Researcher: The target is ribonuclease VapC from Cyanophyceae, with this sequence: MKVLFDTSVLVAAFEVSHPRHYVCLPWLQQAQEKKMDGCFSTHTFAELYSVLTRLPVRPPISPAIAQRLINENLHFFTAIPLTADDYQQAIASMVTLNLPGGGIFDALIAQAALKAEVDILLTLNPSHFTRLGADLAQRVQVPS

The starting minibinder is: SEAERLLAAAKRDAKAFLQYMDEQSKSGGISAETLERYARIVSKEADRVHSLELLYVALKLEAMAEELDQ

Backbone model:
């Protein structure tokens, strides 16, 4: 079973004070244990860094700690690379849907999921992905 | 042992454990040296059992110690 983790699930799994930590962490652990083929978009490296270093937690997550969390938690995952063509395809999908703004970043994650032919796109924000198409919508799951 | 009690507390409830340690750090109830020692104990256990949650705990204890040394 191939599961793509979006940024929202990974942040919740990393941060013990997150309200959804206890439902996200088991998914991360199963991927670490090779009970599933865990993957993520290469865009997610940058998004994780940005989110983790800005979390309002004590002590704050420093740049160095964010790097360690990303590297140590994602070492066992498959990174799905995004090429210039993947970016162009994500933009084309936003144009087709007439969706301006920050949804483009969700479209990049969706592009990685479709390219890798994942069984599940795992997210805490299902509507952000189900709106992107019926094929993707069938694969969207929320941790429970 | 102290190490066994520390690890049991961290494993039981990582959120509560870190909240307590942060409170002790801010009140002067624990030294940077002790926080660094606790971080090493937790980090070693995290490696032994492949626990990503305990790794997070160890990193936060290191950060608390660094704040106290500044």
């Amino acid at each position: 079973m191939k599961v793509l983790f979006d940024t929202s699930v990974l942040v919740a799994a990393f941060e013990v004070s997150h309200p959804r930590h206890y439902v996200c962490l088991p998914w991360l652990q199963q991927a670490q244990e090779k009970k599933m083929d865990g993957c993520f978009s290469t865009h997610t490296f940058a998004e994780l860094y940005s989110v983790l270093t800005r979390l309002p937690v004590r002590p704050p997550i420093s740049p160095a700690i964010a790097q360690r969390l990303i590297n140590e938690n994602l070492h066992f995952f498959t990174a799905i690379p995004l090429t210039a063509d993947d970016y162009q395809q994500a933009i084309a999908s936003m144009v087709t849907l007439n969706l301006p703004g920050g949804g483009i970043f969700d479209a990049l994650i969706a592009q990685a999921a479709l390219k890798a032919e994942v069984d599940i796109l795992l997210t805490l924000n299902p509507s952000h992905f189900t709106r992107l198409g019926a094929d993707l919508a069938q694969r969207v799951q929320v941790p429970s | 042992s102290e190490a066994e009690r520390l690890l049991a507390a961290a494993k039981r409830d990582a959120k509560a454990f870190l909240q307590y340690m942060d409170e002790q750090s801010k009140s002067g109830g624990i030294s940077a040296e002790t926080l660094e020692r606790y971080a090493r104990i937790v980090s070693k256990e995290a490696d032994r059992v492949h626990s990503l949650e305990l790794l997070y705990v160890a990193l936060k204890l290191e950060a608390m110690a660094e704040e106290l040394d500044q």

Modeller: Every structure and binding outcome here is predicted from a model of the interface, not measured.

Researcher: Would you expect D22E/E67R in the binder to destabilise the complex?

Modeller: Yes, the complex is likely destabilised, so the starting design stays as the reference. The binder's Asp22, on helix 2, and Glu67, on helix 4, both form salt bridges with the target's Arg58. Neither new residue holds a lasting contact, and the binder sits differently. Facing Arg58 with another arginine plausibly causes repulsion, but the replacements come together, so their effects cannot be separated.

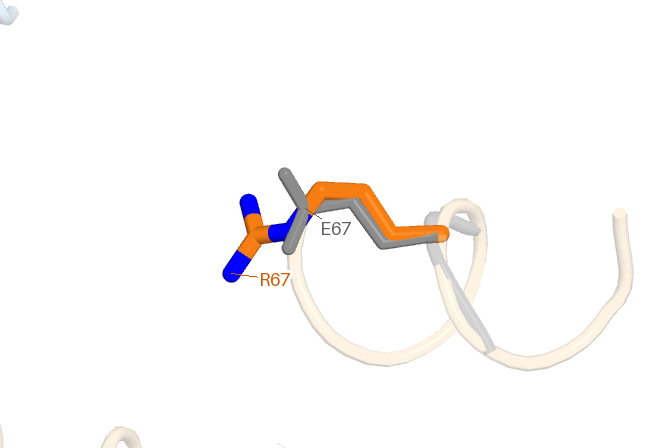
E67R with the old binder laid onto the new pose, the old side chain gray and the new one orange; target residues, blue in these close-ups, are too distant to be drawn here. Dashes in these pictures mark polar contacts in a single prediction; a bond that most other predictions lack is treated as absent in the text.

Researcher: Does the E53K variant lose affinity for the target?

Modeller: Yes, a large loss is predicted. Glu53, on the binder's helix 4, lies against the target's Val16 and Leu25 and hydrogen bonds to its His21. With lysine, the binder cannot be placed reliably. Lysine is longer, positive and unable to accept a hydrogen bond, which may make it a poor partner for that histidine.

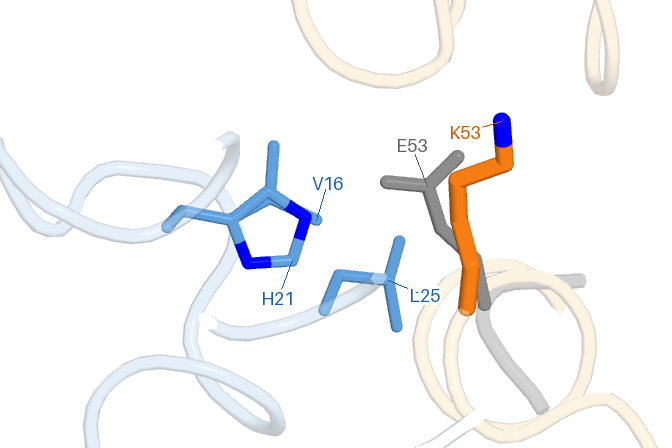
E53K with the target's Val16, His21 and Leu25.

Researcher: If we make A14P/E23D, do we lose affinity?

Modeller: No, we are predicted to gain it, and this variant becomes the reference. Pro14, on the binder's helix 2, rests against the target's Val16 just as alanine does, while position 23 has no persistent contact as either acid. The contacts do not explain the gain, and neither replacement can take the credit alone.

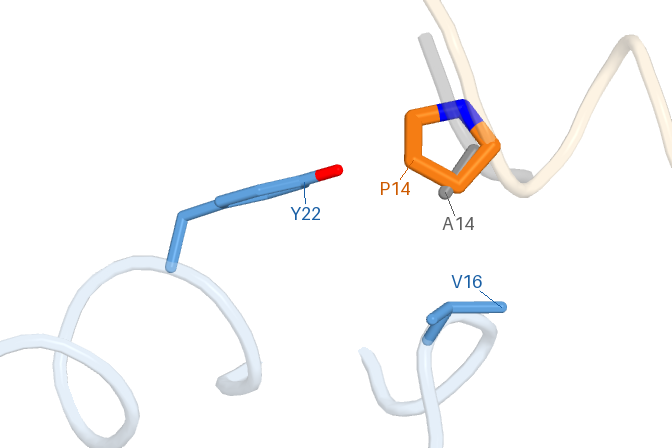
A14P with the target's Val16 and Tyr22.

Researcher: Rank K60Q against the reference: which binds the target more strongly?

Modeller: The variant is predicted to bind more strongly, and K60Q is carried forward. Lys60, on the binder's helix 4, hydrogen bonds to the backbone of the target's Arg58 and Pro59 and leans on the proline ring. Glutamine keeps all of this. The benefit may come from donating those hydrogen bonds without bringing a positive charge close to Arg58.

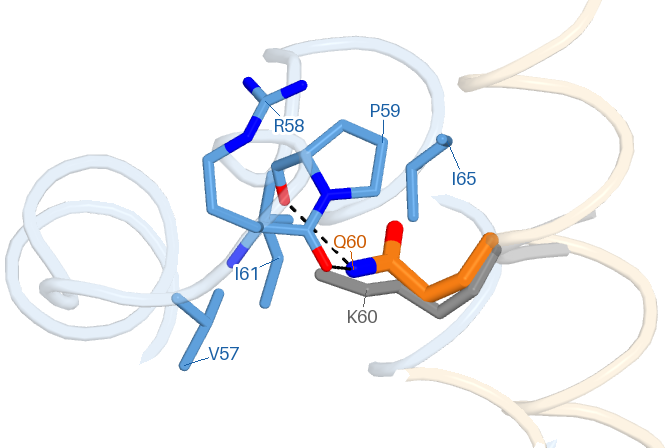
K60Q with the target's Val57, Arg58, Pro59, Ile61 and Ile65.

Researcher: Is the E67F variant an improvement over the reference?

Modeller: No, it is predicted to be a step backward. In the reference, the binder's Glu67 both pairs with the target's Arg58 and touches its Pro59. Phenylalanine keeps the proline contact but cannot form the salt bridge, and the binder's Gln60 also loses its hydrogen bond to the Arg58 backbone. Nonpolar contact seems a poor substitute for the acid here.

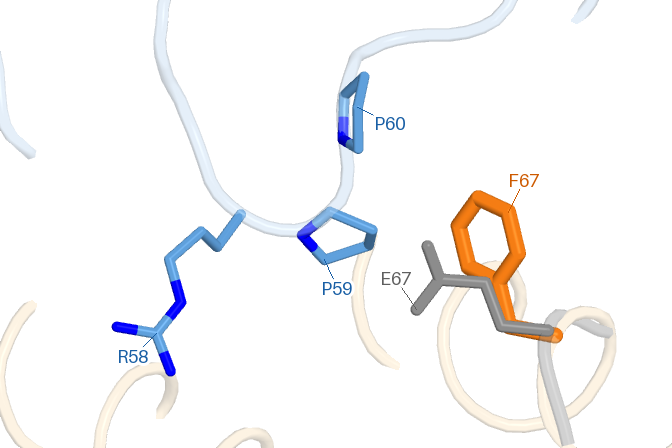
E67F with the target's Arg58, Pro59 and Pro60.

Researcher: Would you expect Y56G/E67L to destabilise the complex?

Modeller: Yes, it is likely to be severely destabilised. Tyr56, on the binder's helix 4, hydrogen bonds to the target's Glu15 and nestles against Glu15, Val16 and Leu69. Glycine gives all that up and also favors helices poorly. Leu67 touches the target's Pro59 and Pro60 but forfeits the Arg58 salt bridge.

Contacts shift elsewhere too: the binder's Pro14 and Lys15 leave the target's Val16 and Ser17, while its Leu18 reaches Val16. Both replacements remove plausible anchors, so either could drive the loss.

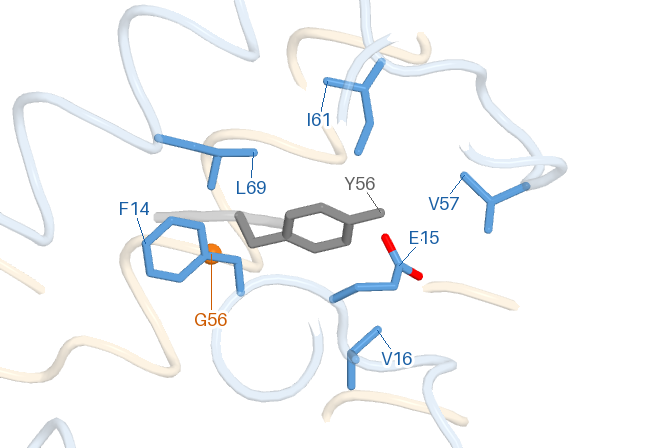
Y56G with the target's Phe14, Glu15, Val16, Val57, Ile61 and Leu69.

Researcher: Does the P14L/Q60I variant lose affinity?

Modeller: Yes, affinity is predicted to drop. Leu14 only grazes the target's Val16, where proline sits against it. Isoleucine's side chain cannot make Gln60's hydrogen bonds, and it just brushes the target's Arg58, Pro59 and Ile61. Some contacts appear elsewhere and others vanish, including a hydrogen bond the reference makes from binder Glu53 to target Tyr22. Losing the grip on the loop backbone is a reasonable explanation, though Leu14 may contribute.

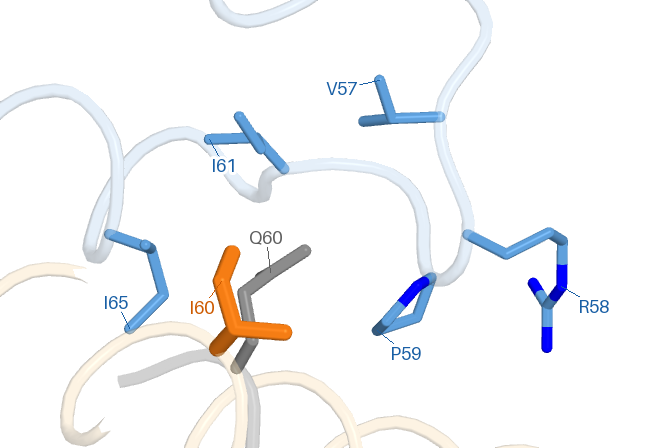
Q60I with the target's Val57, Arg58, Pro59, Ile61 and Ile65.

Researcher: If we make D22K/Y56F, do we lose affinity?

Modeller: Yes, predicted affinity falls sharply. No dependable binding arrangement emerges, so I can only reason from the old contacts. Lysine puts a positive charge where the binder's Asp22 pairs with the target's Arg58, and phenylalanine lacks the hydroxyl that Tyr56 offers the target's Glu15. Either change, or both, could be responsible.

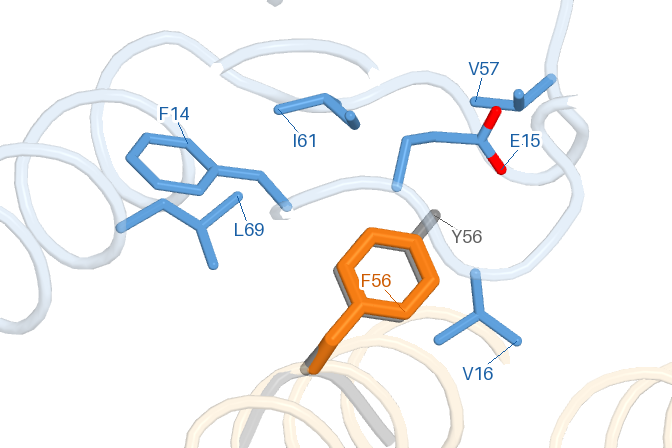
Y56F with the target's Phe14, Glu15, Val16, Val57, Ile61 and Leu69.

Researcher: Between M64W and the reference, which binds more strongly?

Modeller: The reference, by a wide predicted margin. Met64, on the binder's helix 4, lies against the target's Pro59. Tryptophan touches Arg58 as well, but the binder's Gln60 loses its bond to the Arg58 backbone and its Glu67 comes away from Pro59. The bulky, rigid ring probably crowds its neighbours off a loop that flexible methionine can accommodate.

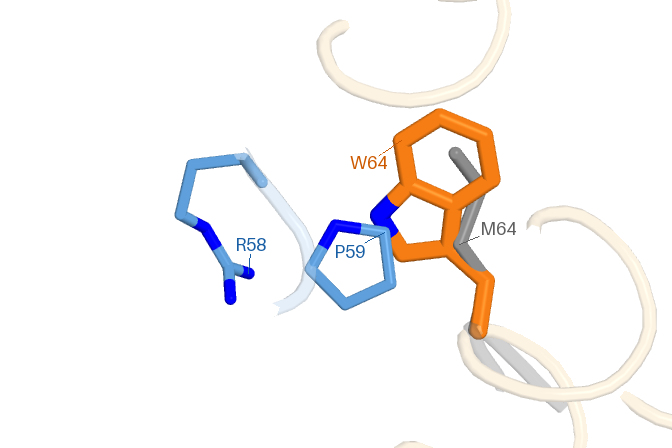
M64W with the target's Arg58 and Pro59.

Researcher: Is K15Y/Y56F an improvement for binding the target?

Modeller: No, the prediction is a long step backward. Tyr15, on the binder's helix 2, touches the target's Ser17 as lysine does. Phe56 keeps the ring contacts with the target's Glu15, Val16 and Leu69 but loses the hydrogen bond to Glu15. The bonds from binder Glu53 to target Tyr22 and from binder Gln60 to the target's Arg58 backbone also disappear. Both variants containing Y56F fare very poorly, suggesting that the hydroxyl matters, although each carries a second replacement.

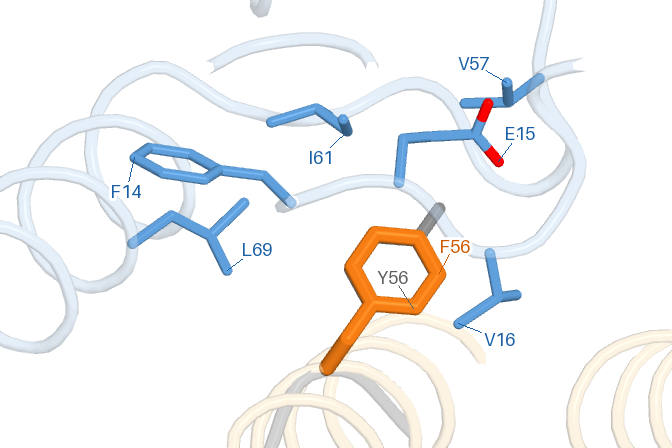
Y56F with the target's Phe14, Glu15, Val16, Val57, Ile61 and Leu69.

Researcher: Would you expect L52P to destabilise the complex?

Modeller: No, the complex is likely stabilised, and L52P joins the reference. The binder's Leu52 touches the target's Leu28, Gln32 and Asn73, whereas proline settles against Leu25, Leu28 and Gln29. Binder Glu53 gains close contact with target His21 while losing its bond to Tyr22.

Position 52 is at the start of helix 4, where proline is often well tolerated, and its compact ring may seat better on this target helix. That apparently outweighs losing the backbone hydrogen bond from binder His50 to target Gln32, and bringing binder Asp47 near the like-charged target Glu72.

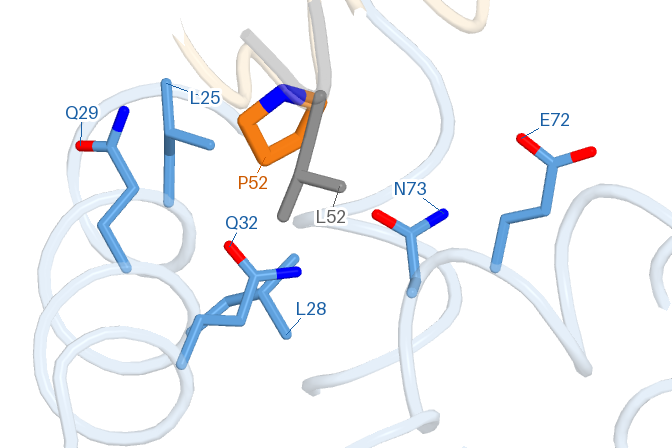
L52P with the target's Leu25, Leu28, Gln29, Gln32, Glu72 and Asn73.

Researcher: Does the K26Y variant lose affinity?

Modeller: No, predicted affinity is about the same, and the reference keeps lysine. Lys26, on the binder's helix 2, sits near the positive charge of the target's Arg58. Tyrosine removes that pairing but finds no lasting contact of its own, which suggests that any repulsion from this position costs little.

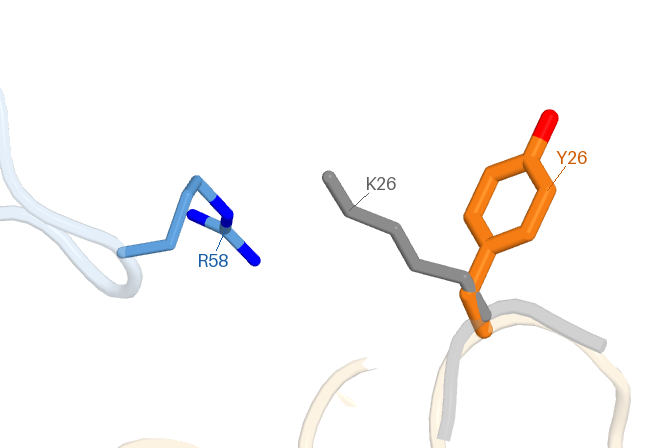
K26Y with the target's Arg58.

Researcher: If we make D22W/Y56V, do we lose affinity?

Modeller: Yes, a steep fall is predicted, and the binder's placement becomes uncertain. Tryptophan cannot reproduce Asp22's salt bridge with the target's Arg58. Valine has no hydroxyl for the target's Glu15 and is probably too short to fill Tyr56's place between its Val16 and Leu69. How the loss divides between them is unknown.

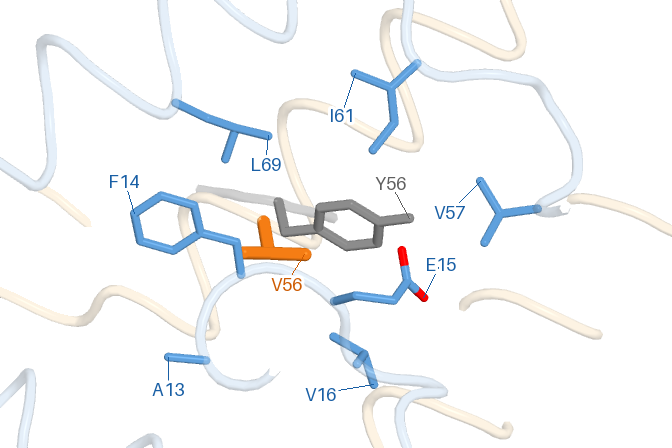
Y56V with the target's Ala13, Phe14, Glu15, Val16, Val57, Ile61 and Leu69.

Researcher: Rank E53N against the reference: which binds more strongly?

Modeller: Neither; they look equivalent in the predictions, so Glu53 stays. The shorter asparagine gives up close packing with the target's His21 and Leu25, yet still touches Val16 and hydrogen bonds to His21. This suggests that the position needs a suitable hydrogen-bonding group more than a negative charge.

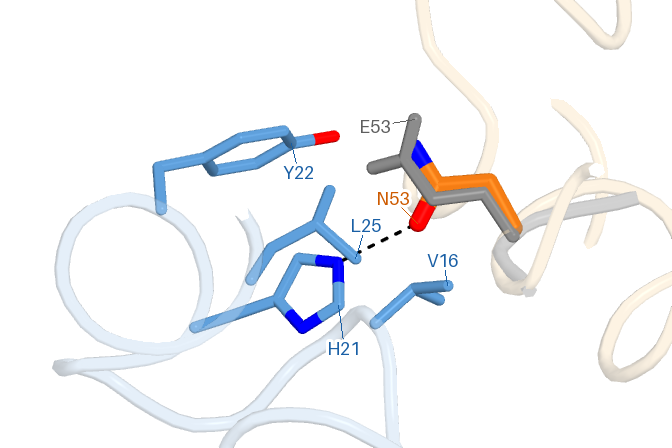
E53N with the target's Val16, His21, Tyr22 and Leu25.

Researcher: Is the E62A variant an improvement?

Modeller: No, it is predicted to be on par, and it is not carried forward. Glu62, on the binder's helix 4, forms a salt bridge with the target's Arg68, and alanine makes no lasting contact. Salt bridges exposed to water often contribute little, and alanine suits a helix, either of which might explain the tolerance.

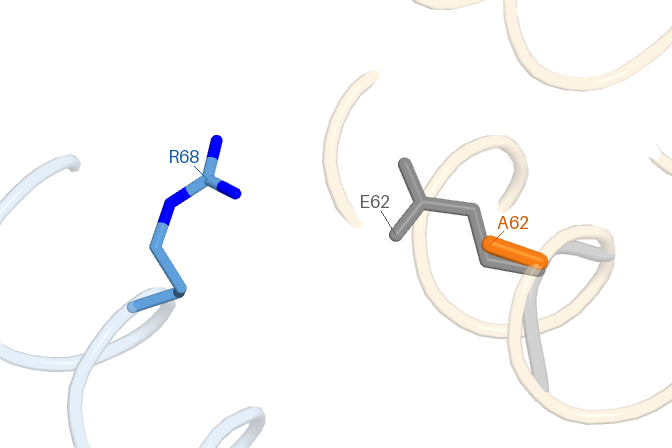
E62A with the target's Arg68.

Researcher: With the reference as it now stands, would you expect E53K to destabilise the complex?

Modeller: Yes, it is likely destabilised, though less drastically than in the starting design. Lys53 only skims the target's Val16 and Leu25, and the hydrogen bond to His21 is gone. Since asparagine keeps that bond and is tolerated, the missing bond or the added positive charge is the probable cause. The reference keeps Glu53.

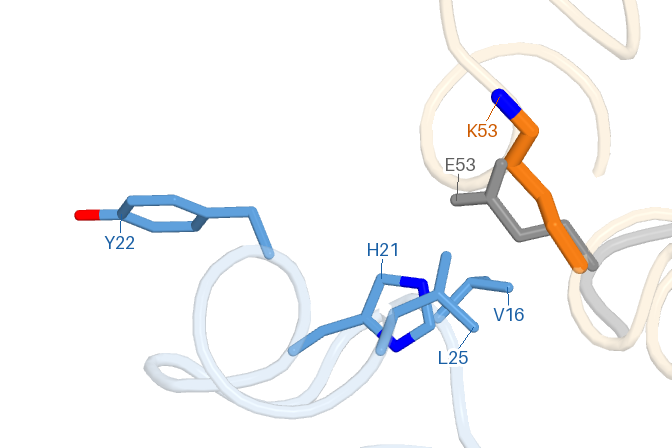
E53K with the target's Val16, His21, Tyr22 and Leu25.

Researcher: Which design comes out best overall?

Modeller: The one carrying A14P/E23D/L52P/K60Q, which has a confidently modelled interface and is predicted to bind far better than the starting design. Its sequence is: SEAERLLAAAKRDPKAFLQYMDDQSKSGGISAETLERYARIVSKEADRVHSPELLYVALQLEAMAEELDQ

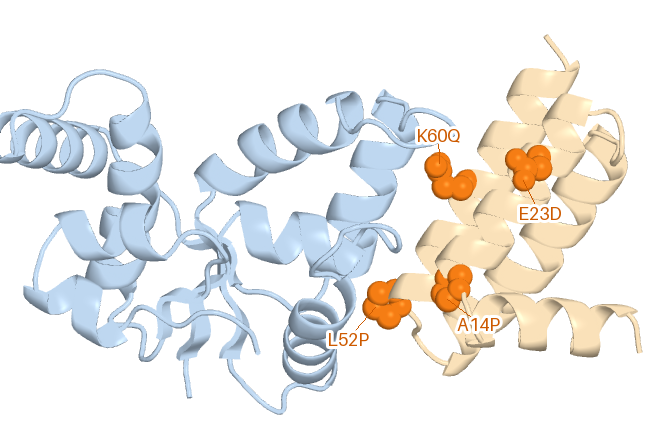
The whole final complex, with the target pale blue, the binder pale orange and the side chains that differ from the start as orange spheres.

Researcher: What does this target want from a binder?

Modeller: The predictions favor an interface carried mainly by the binder's helix 4. At its start, compact Pro52 suits the target's Leu25, Leu28 and Gln29, and position 53 wants a partner for the target's His21, such as glutamate or asparagine. Tyr56 appears central, offering a ring to the target's Val16 and Leu69 and a hydroxyl to Glu15, though it is never replaced alone.

Around the target's Arg58 and Pro59, the predictions favor a neutral hydrogen-bond donor at binder position 60, flexible methionine at 64, and acids at 67 and probably 22. The binder's Leu55, Leu59 and Ala63 add packing but are untested, Pro14 and Asp23 are supported only as a pair, and positions 26 and 62 tolerate the replacements tried.

The predictions argue against lysine at 53, a bulky ring at 64, and trading away the polar contacts at 22, 56, 60 or 67 for nonpolar or repelling side chains.